Q: The target is an aminoacyl-tRNA synthetase class I anticodon-binding domain-containing protein from unclassified Chloroflexota, possibly just one domain of it: MVAKGLDAKQSADVARKSYEILAALPELTHAAAEPPMRAYVESSGLSPNQVFGIVRVAVTGQKVSPPLFESMEIIGKEKVLRRLEKAAQMLEKM

The starting binder is a nanobody, numbered sequentially along its chain: QVQLVESGGGLVQAGGSLRLSCAASGSTIIIYNMGWYRQAPGKQREVVATSPRFDSPEYADSVKGRFTISRDNDKNTVDLQMNNLKPEDTADYYCRAEYTFAGRPGNDYWGQGTQVTVSS

Folding the sequences together gives this model.
Amino acid sequence: MVAKGLDAKQSADVARKSYEILAALPELTHAAAEPPMRAYVESSGLSPNQVFGIVRVAVTGQKVSPPLFESMEIIGKEKVLRRLEKAAQMLEKM
Amino acid sequence: QVQLVESGGGLVQAGGSLRLSCAASGSTIIIYNMGWYRQAPGKQREVVATSPRFDSPEYADSVKGRFTISRDNDKNTVDLQMNNLKPEDTADYYCRAEYTFAGRPGNDYWGQGTQVTVSS
Repeated sequence: MVAKGLDAKQSADVARKSYEILAALPELTHAAAEPPMRAYVESSGLSPNQVFGIVRVAVTGQKVSPPLFESMEIIGKEKVLRRLEKAAQMLEKM
Repeated sequence: QVQLVESGGGLVQAGGSLRLSCAASGSTIIIYNMGWYRQAPGKQREVVATSPRFDSPEYADSVKGRFTISRDNDKNTVDLQMNNLKPEDTADYYCRAEYTFAGRPGNDYWGQGTQVTVSS
């Protein structure tokens, strides 16, 4: 769950920020979620692999999975948010 | 940061109904545990109803069956429907937003309050 090039606290911050971004969406759809998540990647100075890797493991439990944004649509907003928060909690305890 | 503004208070006869509304701005209520609290003159502030994140509402025993808390994520509001009002429900009513993430408590935010008076 710790992303390559980040420590556990940095990885938890990615999970927290992703949680806040996705929570603000009216609906968790691929079209709604991808632009603000990519904007976060750009503004943070992190790579897509770092950010989306953390989110993928948190939400799906796997480092390699079906397309992330489609997976989140299927899983649903509430579960996605719960899993991101759980991941941050686990990372902060490392 | 979230700012909360309550509305809907007023004077009502016992047995009547009122609907309070808490309008949130500056942040989405989805990430907050929301609640309605009240304070009667000379008494301590007490919880009336809560709407935890991702969980069912909870109510004080004195209001169960009479009051209903509801969220509207699209309007960013939290309402309290109050039915079968009693004189002992007379109080200032306050909206609260509590931020908690990953088991860590964060900031609490409160509105200015709205007065409810229930006449006999």

A: All structures and outcomes here come from computation, not experiment.

Q: Does I31M, in CDR1, gain or lose affinity compared with the starting sequence?

A: It loses predicted affinity. Ile31 rests against target Tyr19, and methionine also reaches Glu20 and Ala23. The wider contact does not explain the loss, and isoleucine stays.

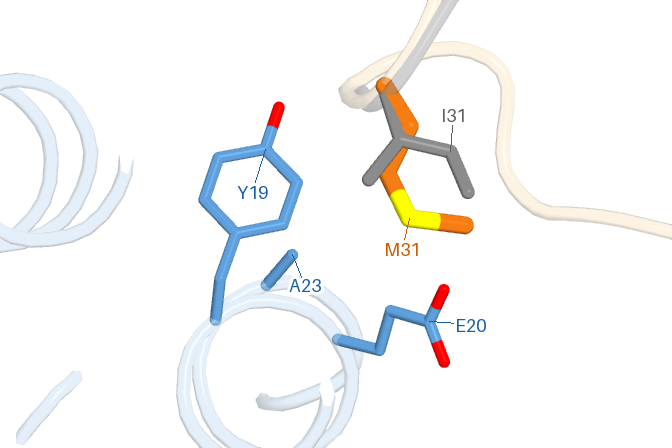
I31M beside target Tyr19, Glu20 and Ala23, with the old side chain gray, the new one orange and target residues blue. In every panel, a dashed line is a polar contact in that particular model; the description keeps to bonds found in a majority of the models.

Q: Does the T100H candidate, altered in CDR3, bind less or more avidly than the parent sequence?

A: Less avidly, by prediction. Threonine and histidine both only graze target Glu85, so the contacts offer no clear cause.

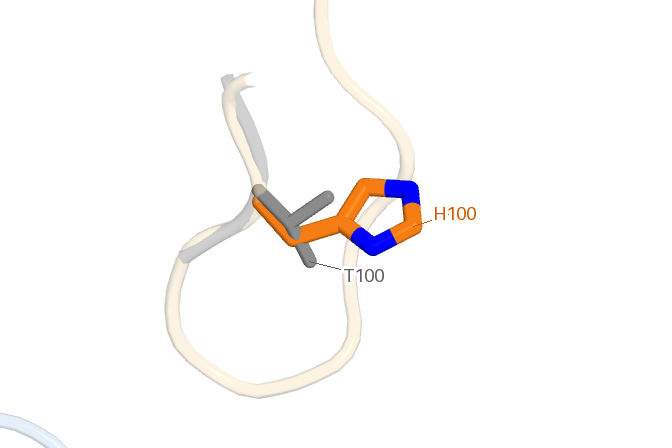
T100H, with no target residue near enough to draw.

Q: How would you tag T100P: better, worse or tie?

A: Much worse, with no reliable binding arrangement predicted. Since Thr100 hardly meets the target, it may matter for loop shape, which histidine could disturb and proline's constrained backbone could distort further.

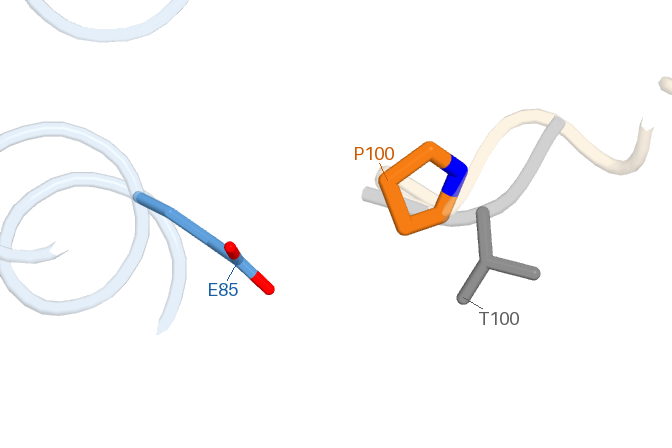
T100P with target Glu85.

Q: Is T28S, in CDR1, better, worse or the same for binding?

A: About the same in the model. Thr28 brushes target Ala23 and Ala24, serine brushes only Ala23, and binder Ile30 gains contact with target Lys77. Threonine's methyl seems dispensable here, but the mutation is not kept.

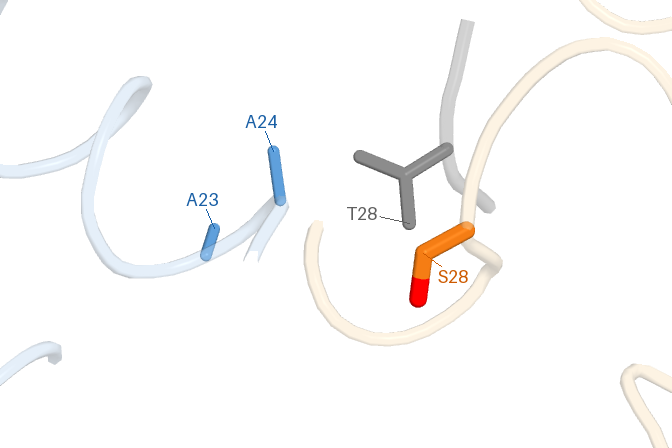
T28S with target Ala23 and Ala24.

Q: Does R53K, in CDR2, make a better or a worse binder?

A: A better predicted binder, and it becomes the parent sequence. Lysine keeps arginine's hydrogen bond to target Tyr19 and salt bridge with Glu85. Binder Ile30 now meets target Lys77, and binder Ile31 meets target Ala23, so the slimmer cation may let CDR1 settle closer.

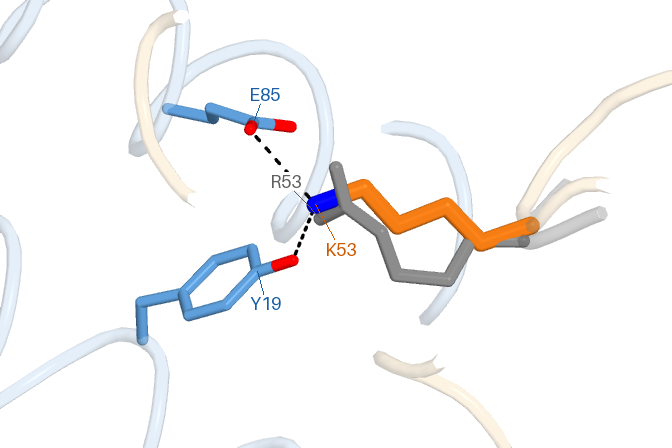
R53K with target Tyr19 and Glu85.

Q: If we swap in K53H, does the binder hold on any differently?

A: Yes, its predicted hold is far weaker. Histidine touches and hydrogen bonds to target Glu85, but the salt bridge and the bond to Tyr19 disappear, as does binder Ile30's contact with target Lys77. Shorter and mostly neutral, it probably cannot replace a long cation.

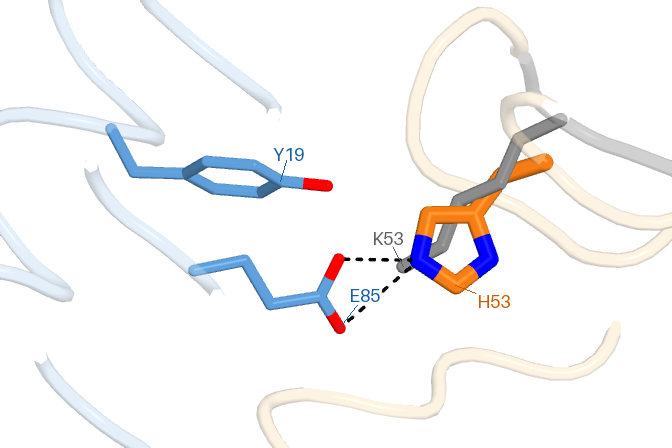
K53H with target Tyr19 and Glu85.

Q: Does F101Q, in CDR3, gain or lose affinity?

A: It loses a great deal of predicted affinity, leaving no dependable docked structure. Phe101 lies against target Arg16, Tyr19, Glu85 and Ala88. Polar, flexible glutamine presumably cannot reproduce the ring's broad nonpolar face.

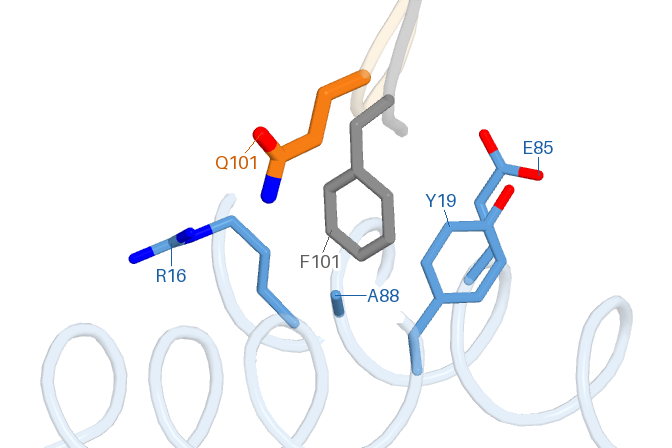
F101Q overlaid on the parent's pose, with target Arg16, Tyr19, Glu85 and Ala88.

Q: Does F101V bind less or more avidly?

A: Far less avidly in the prediction, which finds no convincing complex. Valine is nonpolar, but likely too small to span target Arg16, Tyr19, Glu85 and Ala88 as phenylalanine does.

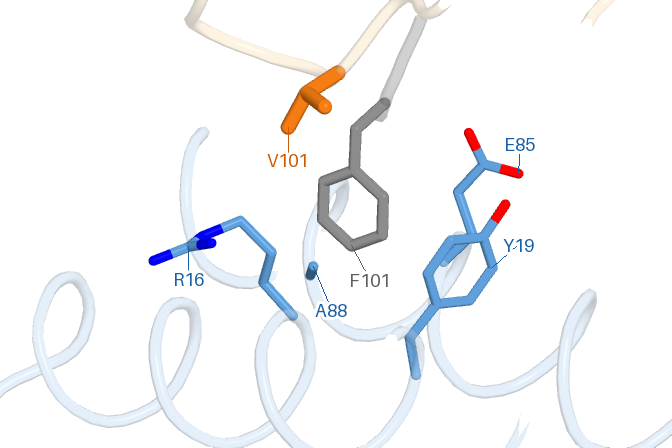
F101V overlaid on the parent's pose, with target Arg16, Tyr19, Glu85 and Ala88.

Q: Better, worse or tie for F101Y?

A: Much worse, again without a trustworthy modelled placement. Tyrosine keeps the ring and adds only a hydroxyl, suggesting that the site has no room or no partner for a polar tip.

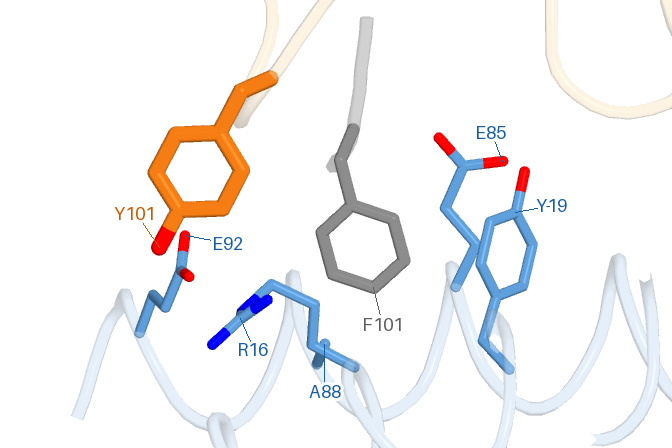
F101Y overlaid on the parent's pose, with target Arg16, Tyr19, Glu85, Ala88 and Glu92.

Q: With Lys53 in the parent sequence, is I31M better, worse or the same?

A: Better, by prediction, and it is carried forward. Ile31 touches target Tyr19 and Ala23, and methionine adds Glu20. It made these same contacts when it lost alongside binder Arg53, so they do not explain the reversal. The mutation's value evidently depends on position 53, perhaps through how the loops sit together.

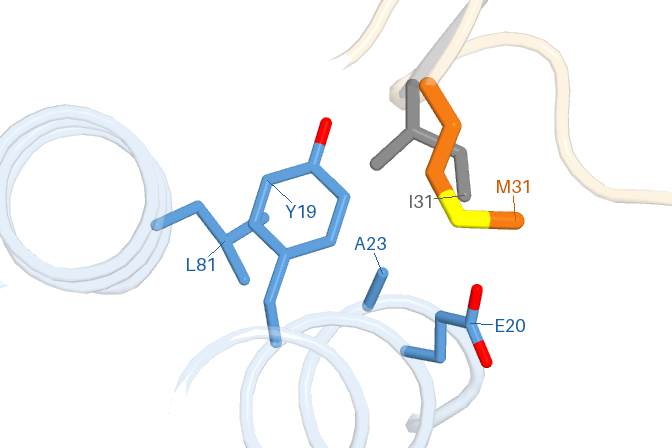
I31M with target Tyr19, Glu20, Ala23 and Leu81.

Q: Does A102R, in CDR3, make a better or a worse binder?

A: A far worse predicted binder, with no credible docking. Ala102 nestles against target Ala88 and Gln89 while its backbone hydrogen bonds to Glu85. Arginine is probably too bulky for such a close approach to the helix.

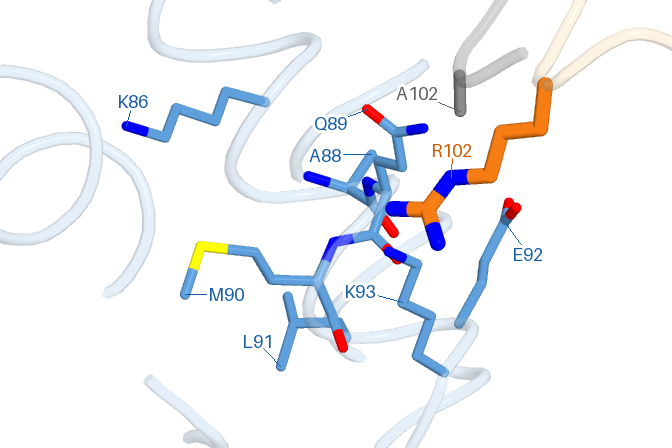
A102R overlaid on the parent's pose, with target residues including Ala88, Gln89 and Glu92.

Q: If we swap in R104K, also in CDR3, does the hold change?

A: Not really; the predicted hold is similar. Both side chains form a salt bridge with target Glu92, so either positive group appears to serve. The parent sequence keeps arginine.

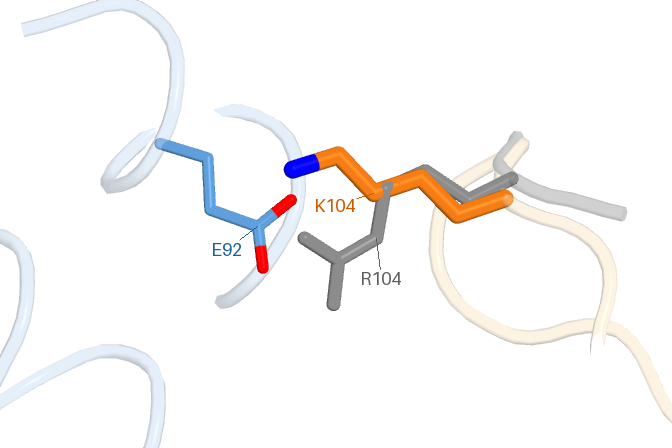
R104K with target Glu92.

Q: Does Y99F, in the same loop, gain or lose affinity?

A: It loses predicted affinity. Tyr99 hydrogen bonds to target Glu20, whereas phenylalanine only skims it. The missing hydroxyl, a good donor for a carboxylate, is the likely cause.

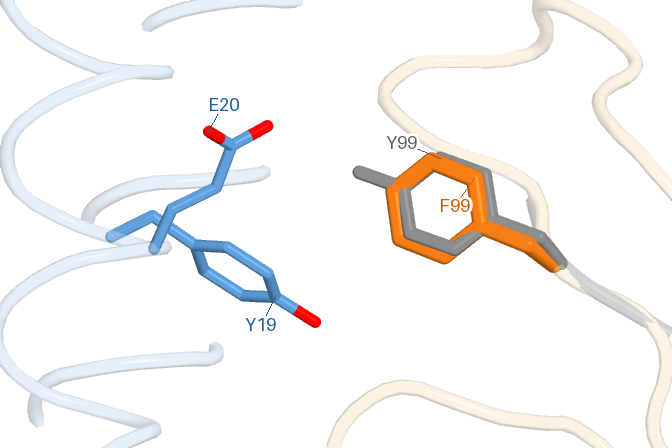
Y99F with target Tyr19 and Glu20.

Q: Does I30Q, in CDR1, bind less or more avidly?

A: Much less avidly, as modelled. Ile30 fits against target Ala23, Lys77 and Leu81, and glutamine retains only Leu81. This patch, presumably including the lysine's hydrocarbon stem, seems to suit a nonpolar partner.

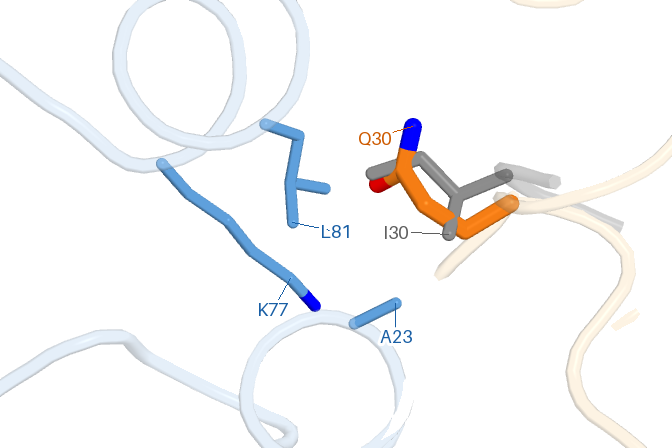
I30Q with target Ala23, Lys77 and Leu81.

Q: And T28D: better, worse or tie?

A: Much worse in the prediction. In the current parent sequence Thr28 sits against target Ala23, while aspartate only grazes Ala23 and Ala24. Neutral serine was tolerated in an earlier parent, so the trouble may be a negative charge that alanines cannot stabilize.

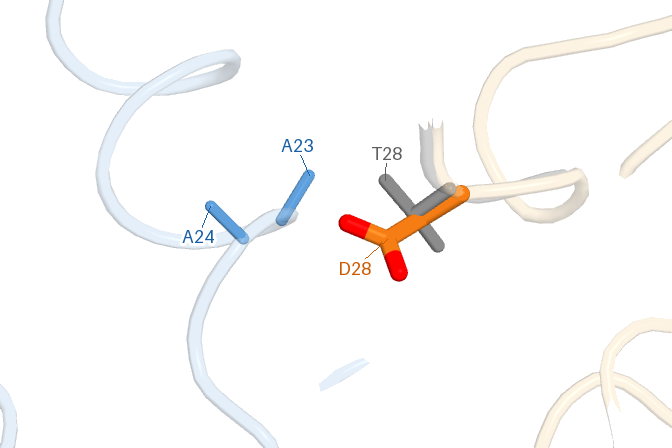
T28D with target Ala23 and Ala24.

Q: Is M31L better, worse or the same for binding?

A: Worse, as computed. Leucine keeps target Tyr19 and Ala23 but loses Glu20. Binder Arg104 also presses against target Glu92 and comes near the like-charged Arg16. Methionine's longer reach may help when Lys53 is present, though that possible repulsion could contribute too.

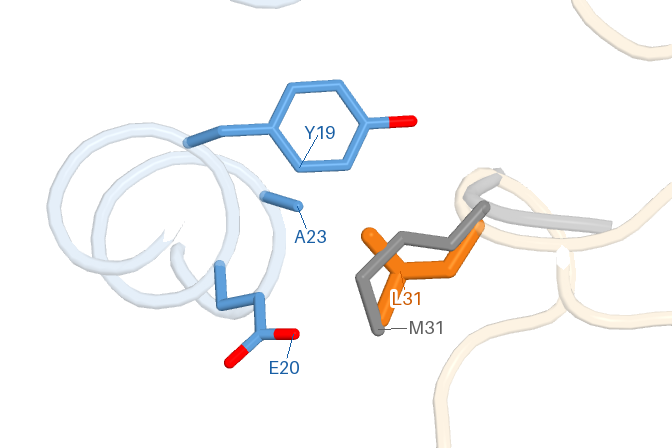
M31L with target Tyr19, Glu20 and Ala23.

Q: Does F101I make a better or a worse binder?

A: A far worse one by prediction, with no reliable bound structure. Branched isoleucine probably cannot cover target Arg16, Tyr19, Glu85 and Ala88 like a flat ring. Together with the glutamine, valine and tyrosine candidates, this suggests that both shape and a nonpolar tip matter.

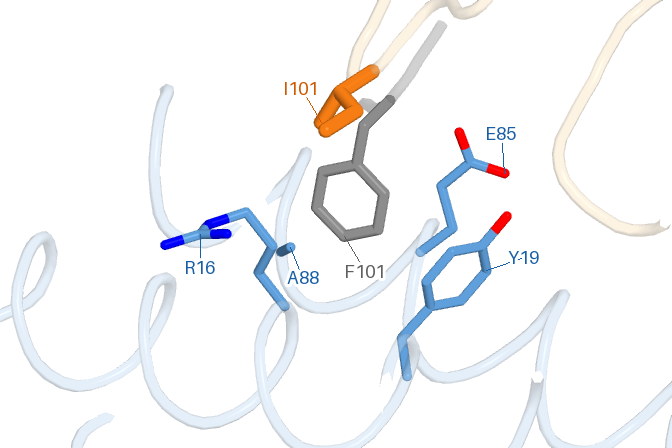
F101I overlaid on the parent's pose, with target Arg16, Tyr19, Glu85 and Ala88.

Q: If we swap in F54N, in CDR2, does the binder hold on any differently?

A: Yes, the predicted hold drops sharply, and no convincing complex emerges. Phe54 lies against target Tyr19, Glu78, Leu81 and Arg82. Small, polar asparagine likely leaves much of that surface uncovered.

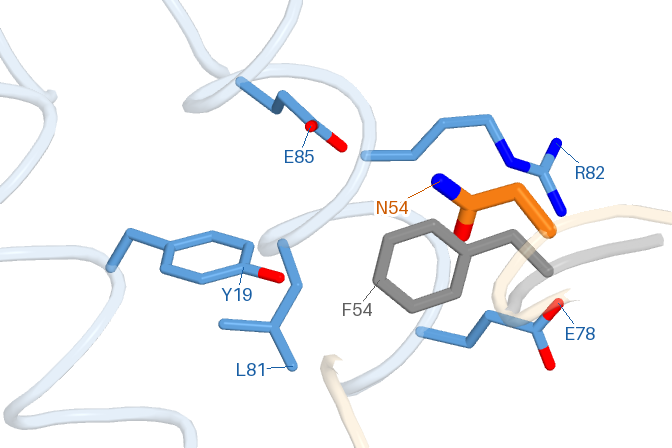
F54N overlaid on the parent's pose, with target Tyr19, Glu78, Leu81, Arg82 and Glu85.

Q: Which design comes out best overall?

A: The one carrying R53K and I31M. It is predicted to bind far better than the starting nanobody, with moderate confidence in the modelled interface. Its sequence is: QVQLVESGGGLVQAGGSLRLSCAASGSTIIMYNMGWYRQAPGKQREVVATSPKFDSPEYADSVKGRFTISRDNDKNTVDLQMNNLKPEDTADYYCRAEYTFAGRPGNDYWGQGTQVTVSS

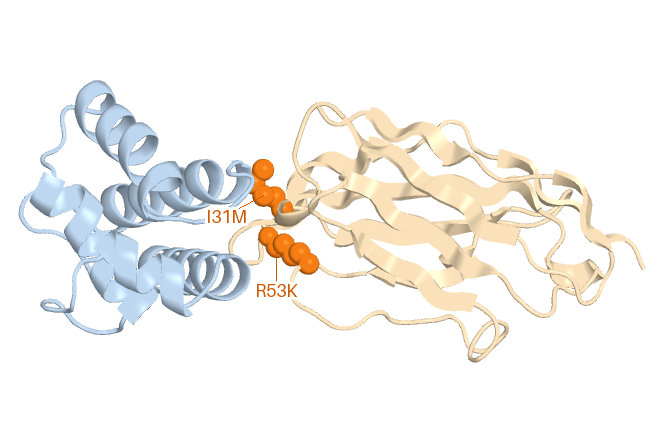
The final complex, with the target pale blue, the binder pale orange and the mutated side chains as orange spheres.

Q: What does this target want from a binder?

A: The predictions favor nonpolar side chains on its helical surface around Tyr19, Ala23, Leu81 and Ala88. Binder Phe54, Phe101 and Ile30 supply them, and no tested replacement for Phe101 is tolerated. Methionine is preferred at binder position 31 with Lys53, but not with Arg53.

The target's glutamates call for polar partners: the binder's Tyr99 hydroxyl for Glu20, Lys53 and the Ala102 backbone for Glu85, and arginine or lysine at 104 for Glu92. The predictions also favor a small neutral residue at binder position 28, threonine at 100 and compact alanine at 102.

They argue against polar replacements at binder positions 30, 54 and 101, branched aliphatic ones at 101, negative charge at 28, histidine at 53 or 100, proline at 100, loss of the hydroxyl at 99 and bulky arginine at 102.